Side chain substitutions in a minibinder against a DUF952 domain-containing protein

The target is a DUF952 domain-containing protein with this sequence: MLIFKIFRRSEWDDFRRAGATAGAPVDLADGYIHFSTAAQVAETAAKHFTAESDLVLVAIDPDRAGPDLKWEPSRGEQLFPHLYRRLTLDDVVWDKSLPLGATGHIFPEGLW

The starting minibinder has this sequence: MTPEEREESEGLAGQLRRMLDHYEEQGKNDPDFQEAKRLFAKFLATTDPAEHERIYDEIAKILAKWMKKYRREHGLPQ

In silico complex, binder last:
Amino acid sequence: MLIFKIFRRSEWDDFRRAGATAGAPVDLADGYIHFSTAAQVAETAAKHFTAESDLVLVAIDPDRAGPDLKWEPSRGEQLFPHLYRRLTLDDVVWDKSLPLGATGHIFPEGLW
Amino acid sequence: MTPEEREESEGLAGQLRRMLDHYEEQGKNDPDFQEAKRLFAKFLATTDPAEHERIYDEIAKILAKWMKKYRREHGLPQ
């Protein structure tokens, strides 16, 4: 099972250039990078990326992330994956465009 | 710097600029946030990749410290 992070294009471009990232501004401020499961990622897109285009969906393997990946409660009920280190290009399993359709973002098939 | 090191440093600079711009209004009057901005100016003036890594980590620590303080002062979740 993979876990996912949505990048804005400029964030993705800076990550590709640097080879590593501490995440979006909120991730740096929190001290860990926020990820979503397949079951969580559509809600993440709807709440935090409403009507935004030019997004990149990035997948990592939680079984290969090591001890810095922790599953912690957020929004009071569900466990969310939090990465307590920089994300590197070697961590990335795949990246795909996450286009905006008429009723929201269109996720690639087979996330589950 | 090599071309590869320049690309890496430019990526780090983009990340730092985005972070500072994002929080400018909330942090503009806080000494920790101002120190992060001063360190970013030093980042831009430095050409040593090891210094870029060190300054990036230092800014990350200061911004996290500032955000904890900011959230506490405003009754926000940690």

All structures and effects described here are computed predictions, not measurements, and real binding may differ.

Step 1 makes the substitution L63R in helix 3 of the binder, and predicted affinity is much lower than for the starting design. The leucine only grazes target L28, yet with arginine the binder has no reliably predicted position. A charge beside that hydrophobic residue is probably hard to accommodate. The starting design remains the template, meaning the best design so far, on which each substitution is made and against which it is judged.

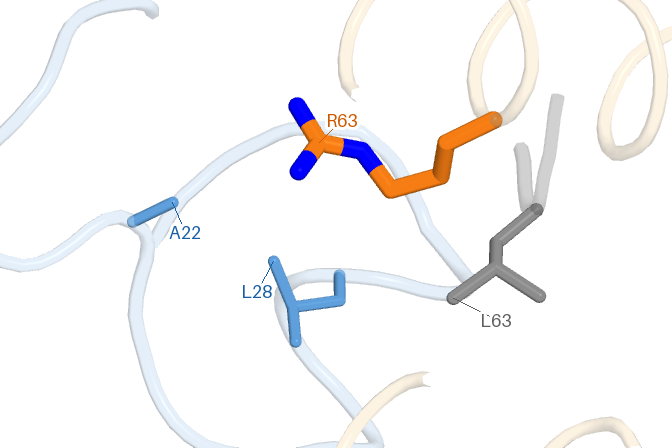
L63R near target A22 and L28, with the old side chain in gray, the new one in orange and the target's residues in blue. Throughout, dashed lines are the polar contacts of just the one model drawn; the text follows the consensus of the predictions, so the two can differ.

Step 2, Q15H in helix 1, gives much lower predicted affinity. Binder Q15 hydrogen bonds to the backbone of target A20 and rests against target T21, whereas the histidine variant cannot be placed with confidence. A rigid ring may be unable to reach where the flexible amide does.

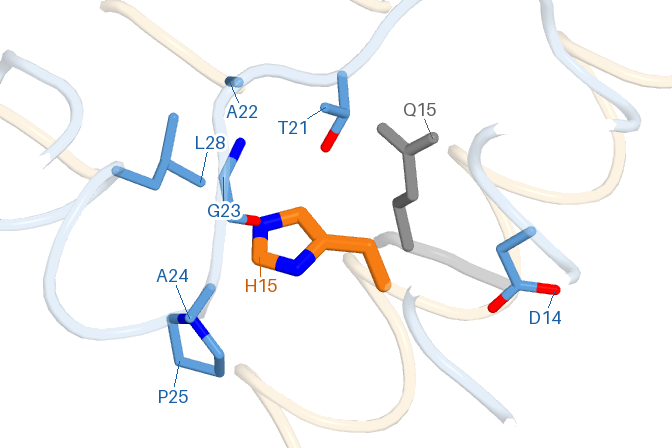
Q15H laid onto the template's pose, with target residues including D14, T21 and A22.

With G11K in step 3, predicted affinity falls steeply. This helix 1 glycine lies just within reach of target D14, R17 and A18, and with lysine the binding mode becomes uncertain. A residue with little contact can still matter: glycine probably leaves room for the two helices to approach closely.

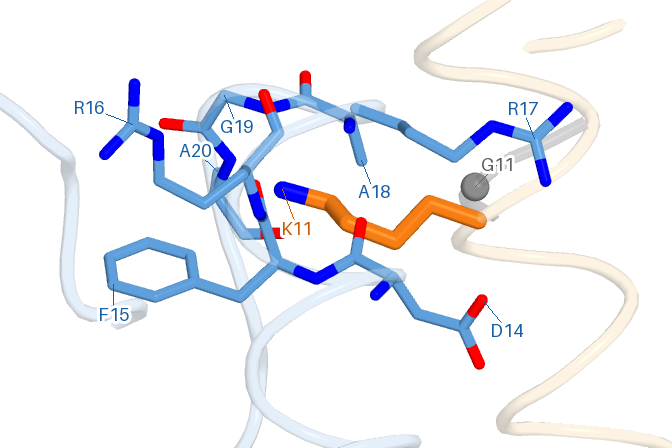
G11K laid onto the template's pose, with target residues including D14, R17 and A18.

Step 4 tries E10D in helix 1, and predicted affinity is far lower. Binder E10 forms a salt bridge with target R17. Aspartate keeps the charge but is one methylene shorter, and no dependable complex emerges. Lost reach may contribute, though the contacts do not explain so large an effect.

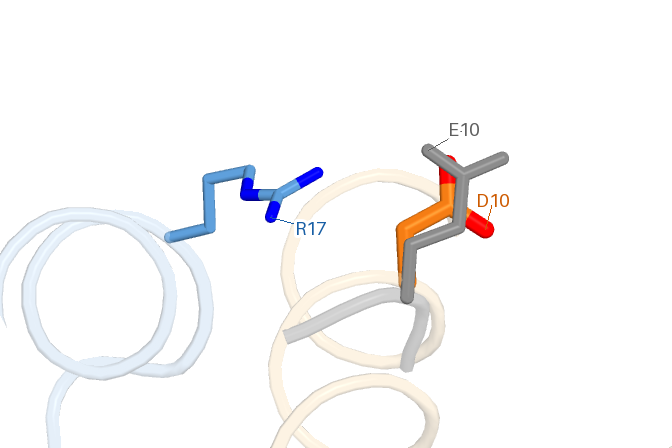
E10D beside target R17.

In step 5, E8I leads to higher predicted affinity. Both side chains lie against target A18 from helix 1, but a hydrophobic isoleucine is plausibly a better neighbor for that methyl group than a charged glutamate. Binder E10 also gains packing against target R17. E8I is carried into the template.

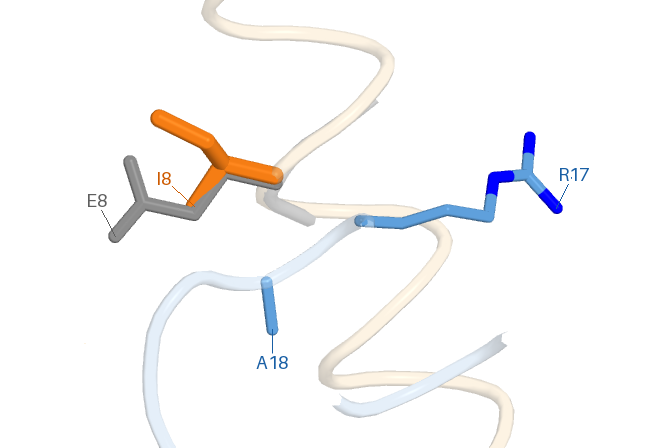
E8I with target R17 and A18.

Step 6 introduces A64P in helix 3, and predicted affinity is much higher. Alanine only brushes target L28 and A29, while proline sits against target A29, D30 and G31, where a helix gives way to a loop. Binder Q15 gains a hydrogen bond to target T21, although binder A60 and L63 lose packing with target L28, as does binder E10 with target R17. Proline often disrupts helices, but here its ring appears to fit the surface and may adjust how the binder sits. The template now holds E8I and A64P.

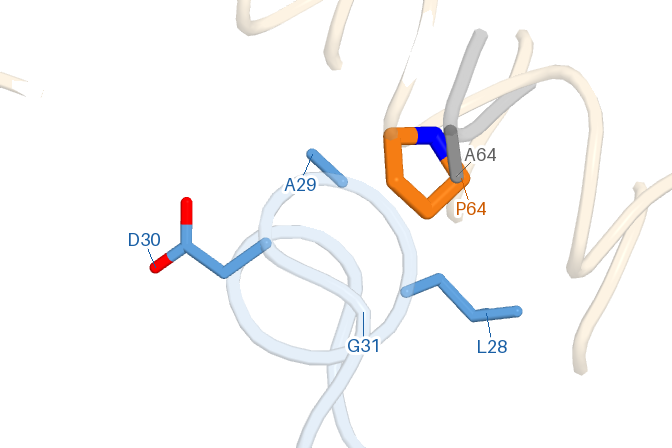
A64P with target L28, A29, D30 and G31.

S9A, in step 7, leaves predicted affinity about the same. Neither residue at this helix 1 position keeps a consistent contact with the target, which probably makes the hydroxyl dispensable. Binder E10 regains its packing with target R17 to no evident benefit, and the template keeps serine.

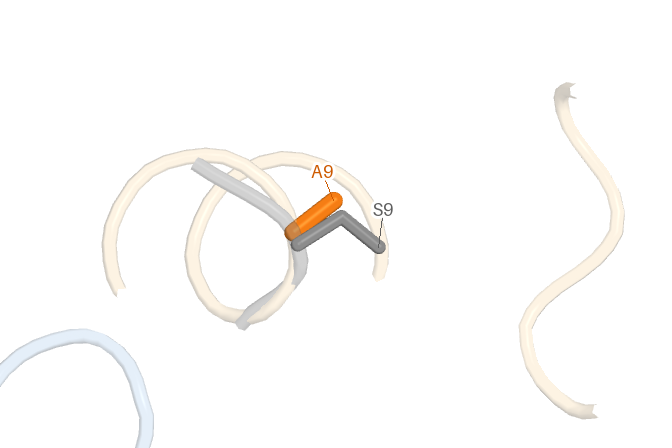
S9A, with no target residue near enough to be drawn.

Step 8 is Q15N, and predicted affinity drops sharply. In the template, glutamine hydrogen bonds to both target T21 and the backbone of target A20. Asparagine offers the same amide on a shorter arm, and the binder no longer docks convincingly. Taken with Q15H, this suggests that the site needs both the amide and the length of glutamine.

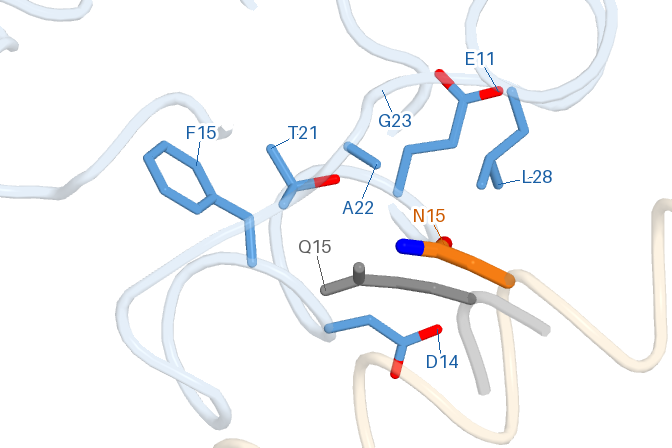
Q15N laid onto the template's pose, with target residues including D14, T21 and A22.

Predicted affinity is essentially unchanged by I8F in step 9. Phenylalanine covers target A18 as isoleucine does, and its backbone hydrogen bonds to the backbone of target R17, while binder Y56 loses packing with target R86. Either hydrophobic side chain seems to serve, and I8 stays in the template.

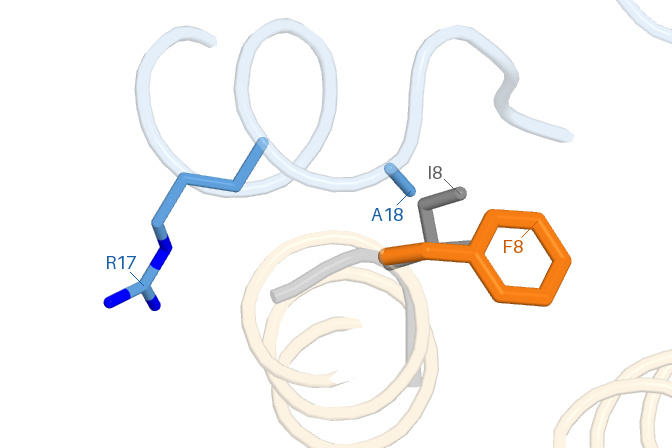
I8F with target R17 and A18.

Step 10 places M67F in helix 3, with no appreciable change in predicted affinity. Both residues lean on target A29, and binder E10 adds packing with target R17. A small alanine probably offers little extra surface to an aromatic ring. The template retains methionine.

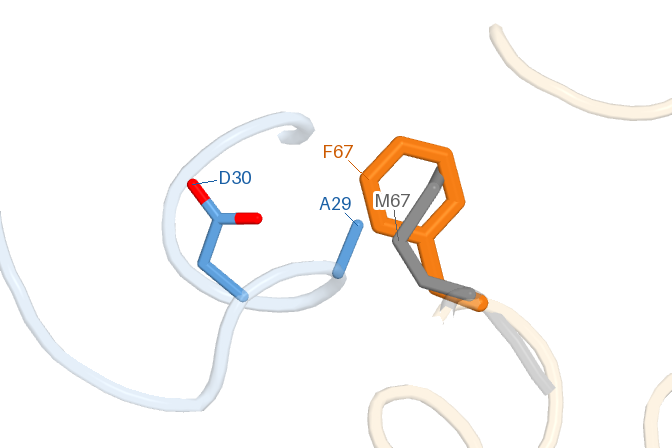
M67F next to target A29 and D30.

In step 11, E7T leaves predicted affinity roughly level. This helix 1 position trades its salt bridge with target R17 for simple packing, and binder E10 loses its bridge to the same arginine. These charge pairs therefore seem dispensable in this template, which cautions against blaming the E10D result on a broken bridge alone. The substitution is not kept.

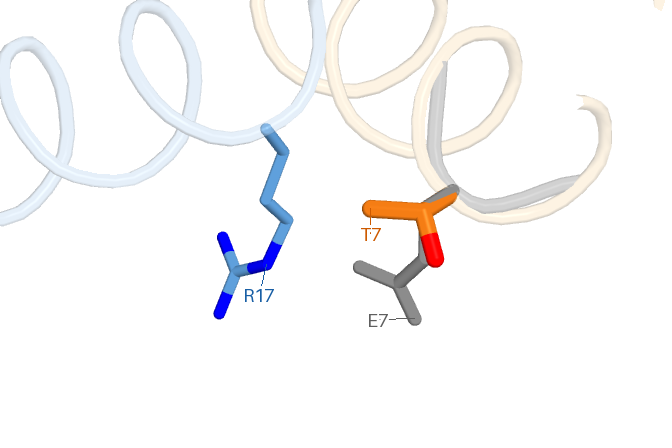
E7T beside target R17.

Step 12 makes H22E in helix 1, and predicted affinity holds steady. Glutamate lies against target P25 just as histidine does, while binder P64 loses its contact with target A29. The contact with target P25 apparently does not require a ring. Histidine stays in the template.

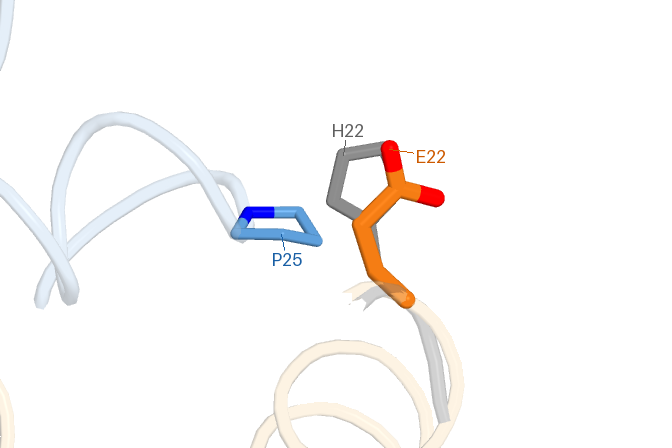
H22E beside target P25.

After L12A in step 13, predicted affinity is lower. Leucine reaches from helix 1 to target A18, which alanine scarcely meets. Binder Q15 also loses its hydrogen bond to target T21, and binder R18 its packing with target P25. The leucine's bulk may thus help seat the rest of the helix, and the template keeps it.

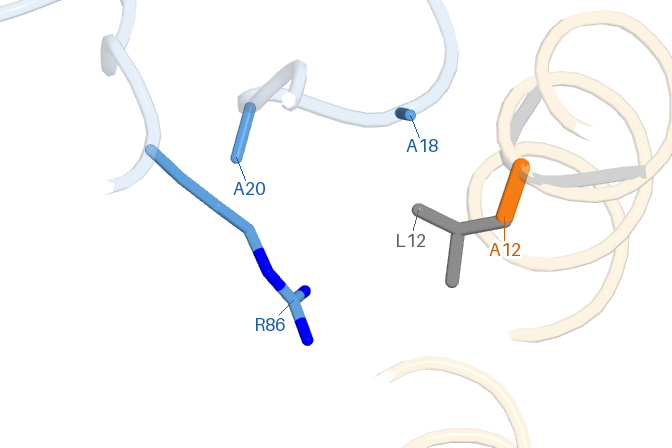
L12A with target A18, A20 and R86.

Step 14, E7Q, yields about the same predicted affinity as the template. Like threonine, glutamine rests against target R17, and the salt bridges from binder positions 7 and 10 disappear. Another neutral residue with the same result supports the view that charge is optional at position 7. The template is unchanged.

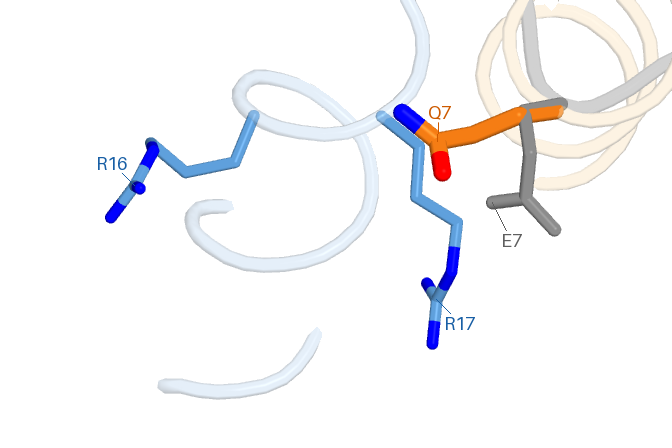
E7Q with target R16 and R17.

For R71K in step 15, predicted affinity hardly moves. Lysine preserves the salt bridge from helix 3 to target D30, so either positive side chain seems adequate. This does not test whether the charge itself is needed. Arginine remains in the template.

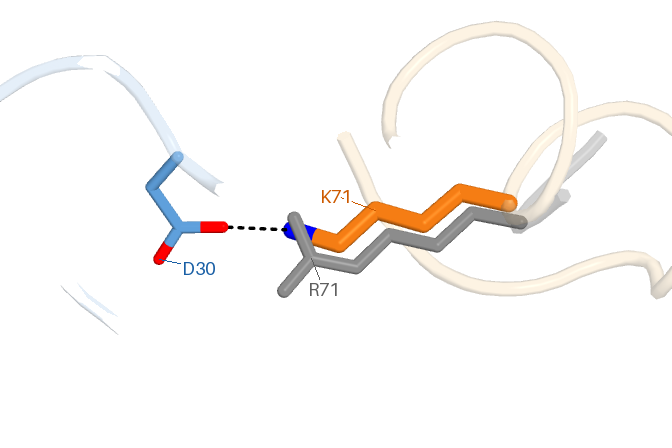
R71K beside target D30.

Step 16 brings Y56R to helix 3, and predicted affinity is far lower. Tyrosine hydrogen bonds to the backbone of target A22 and lies against target A22 and R86. Arginine gives up these contacts and puts a positive charge near target R86. Helix 1 shifts too: binder I8 and L12 leave target A18, binder E10 loses its bridge to target R17, and binder L12 meets target R86. Charge repulsion is a possible cause, but so is simply losing the tyrosine.

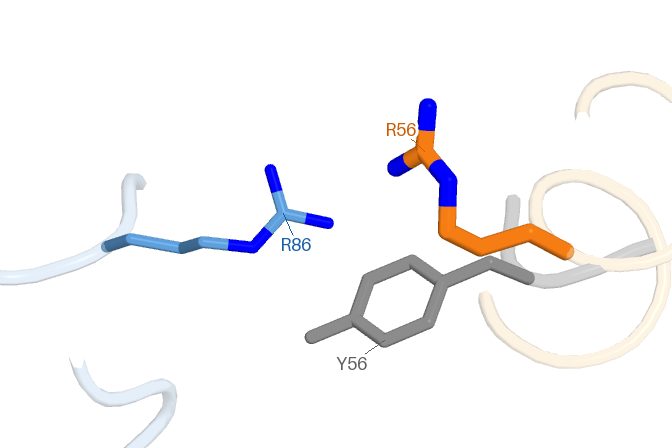
Y56R near target R86, with the old binder laid onto the new pose.

Predicted affinity is much lower with L12F in step 17. Where leucine contacts target A18, phenylalanine ends up against target A24, P25 and L28, with the binder docked differently. The ring probably does not fit the original arrangement. Since alanine also lowers predicted affinity, binder position 12 appears to want a hydrophobic side chain of intermediate size.

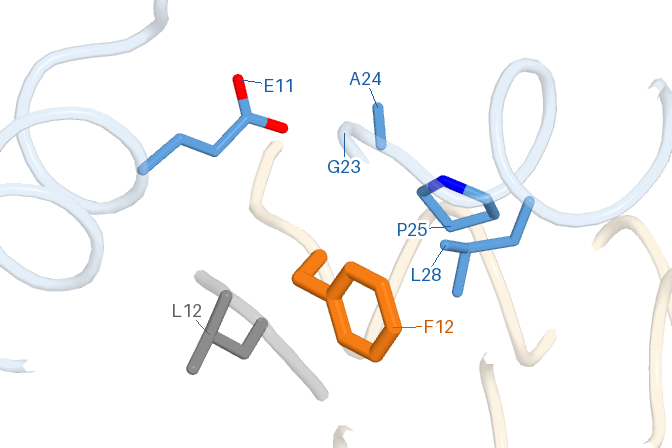
L12F with target residues including A24, P25 and L28, the old binder laid onto the new pose.

Step 18 tests Y56E, and predicted affinity ends up far lower. Glutamate forms a salt bridge with target R86 but loses the tyrosine's contacts with target A22. Again binder I8 and L12 leave target A18 and binder E10 loses its bridge, while binder Q15 and L16 move against target L28. Both charges fare poorly at position 56, so the missing ring and hydroxyl are a likelier explanation than repulsion. The template keeps Y56.

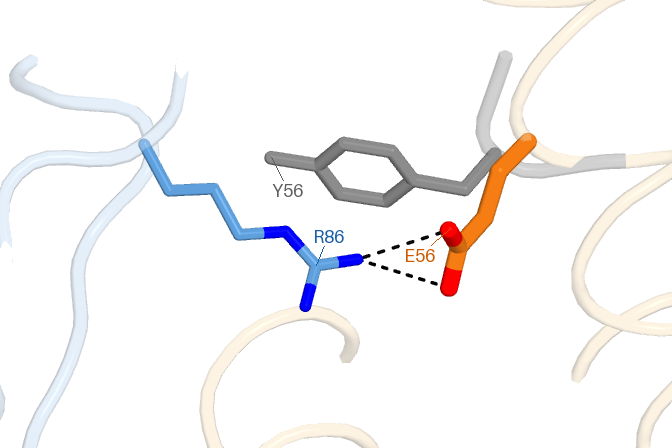
Y56E near target R86, with the old binder laid onto the new pose.

In step 19, M19A in helix 1 makes predicted affinity higher. Methionine touches target P25, L28 and A29, and alanine still reaches P25 and L28. Binder R18 gains a hydrogen bond to target S10, and binder L63 settles back against target L28. The smaller side chain may let its neighbors draw closer to the target. M19A joins the template.

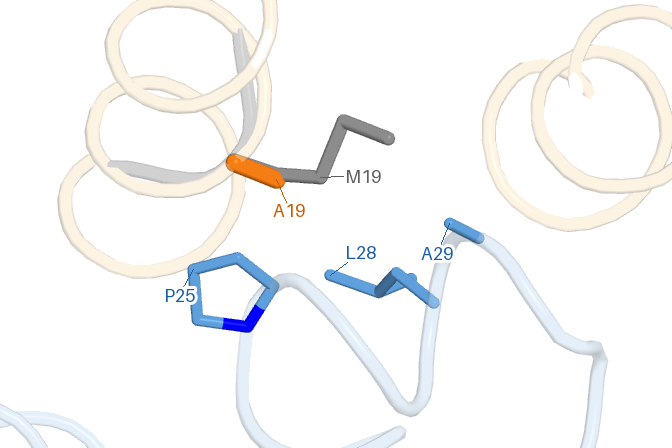
M19A with target P25, L28 and A29.

The best design of the series combines E8I, M19A and A64P. Its predicted affinity is much higher than that of the starting design, and its interface is modelled with confidence.

Its sequence is: MTPEEREISEGLAGQLRRALDHYEEQGKNDPDFQEAKRLFAKFLATTDPAEHERIYDEIAKILPKWMKKYRREHGLPQ

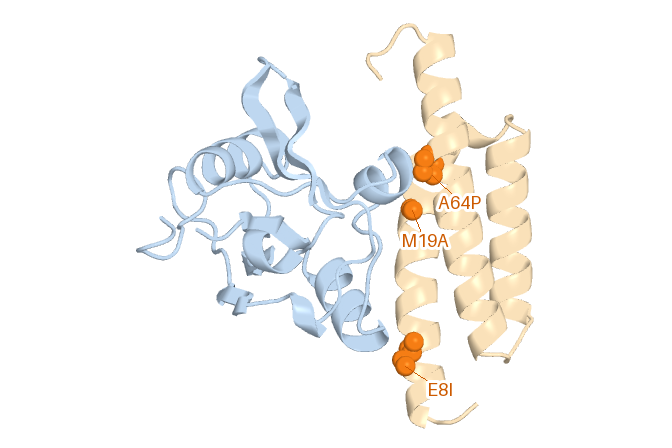
The whole final complex, with the target in pale blue, the binder in pale orange and the side chains from E8I, M19A and A64P as orange spheres.

The predictions favor a binder that meets this target with helices 1 and 3, anchored by glutamine at position 15 and tyrosine at 56, which hydrogen bond to the backbone of the target loop from A20 to A22. Near target A18, they favor isoleucine or phenylalanine at binder position 8, leucine at 12 and glycine at 11. Along the target stretch from P25 to G31, they favor a small alanine at binder position 19, leucine at 63 and proline at 64, the source of the largest predicted gain.

Binder positions 7, 9, 22, 67 and 71 tolerate the alternatives tried, while position 10 prefers glutamate to aspartate for unclear reasons. Binder R18 pairs with target D14, binder Y23 lies against target P25 and A29, and binder E53 and D57 pair with target R86, but their importance is untested. For high predicted affinity, avoid shortening or stiffening the binder side chain at 15, putting a long positive residue at 11 or 63, shrinking or enlarging the leucine at 12, and trading the tyrosine at 56 for a charge, even one that complements the target.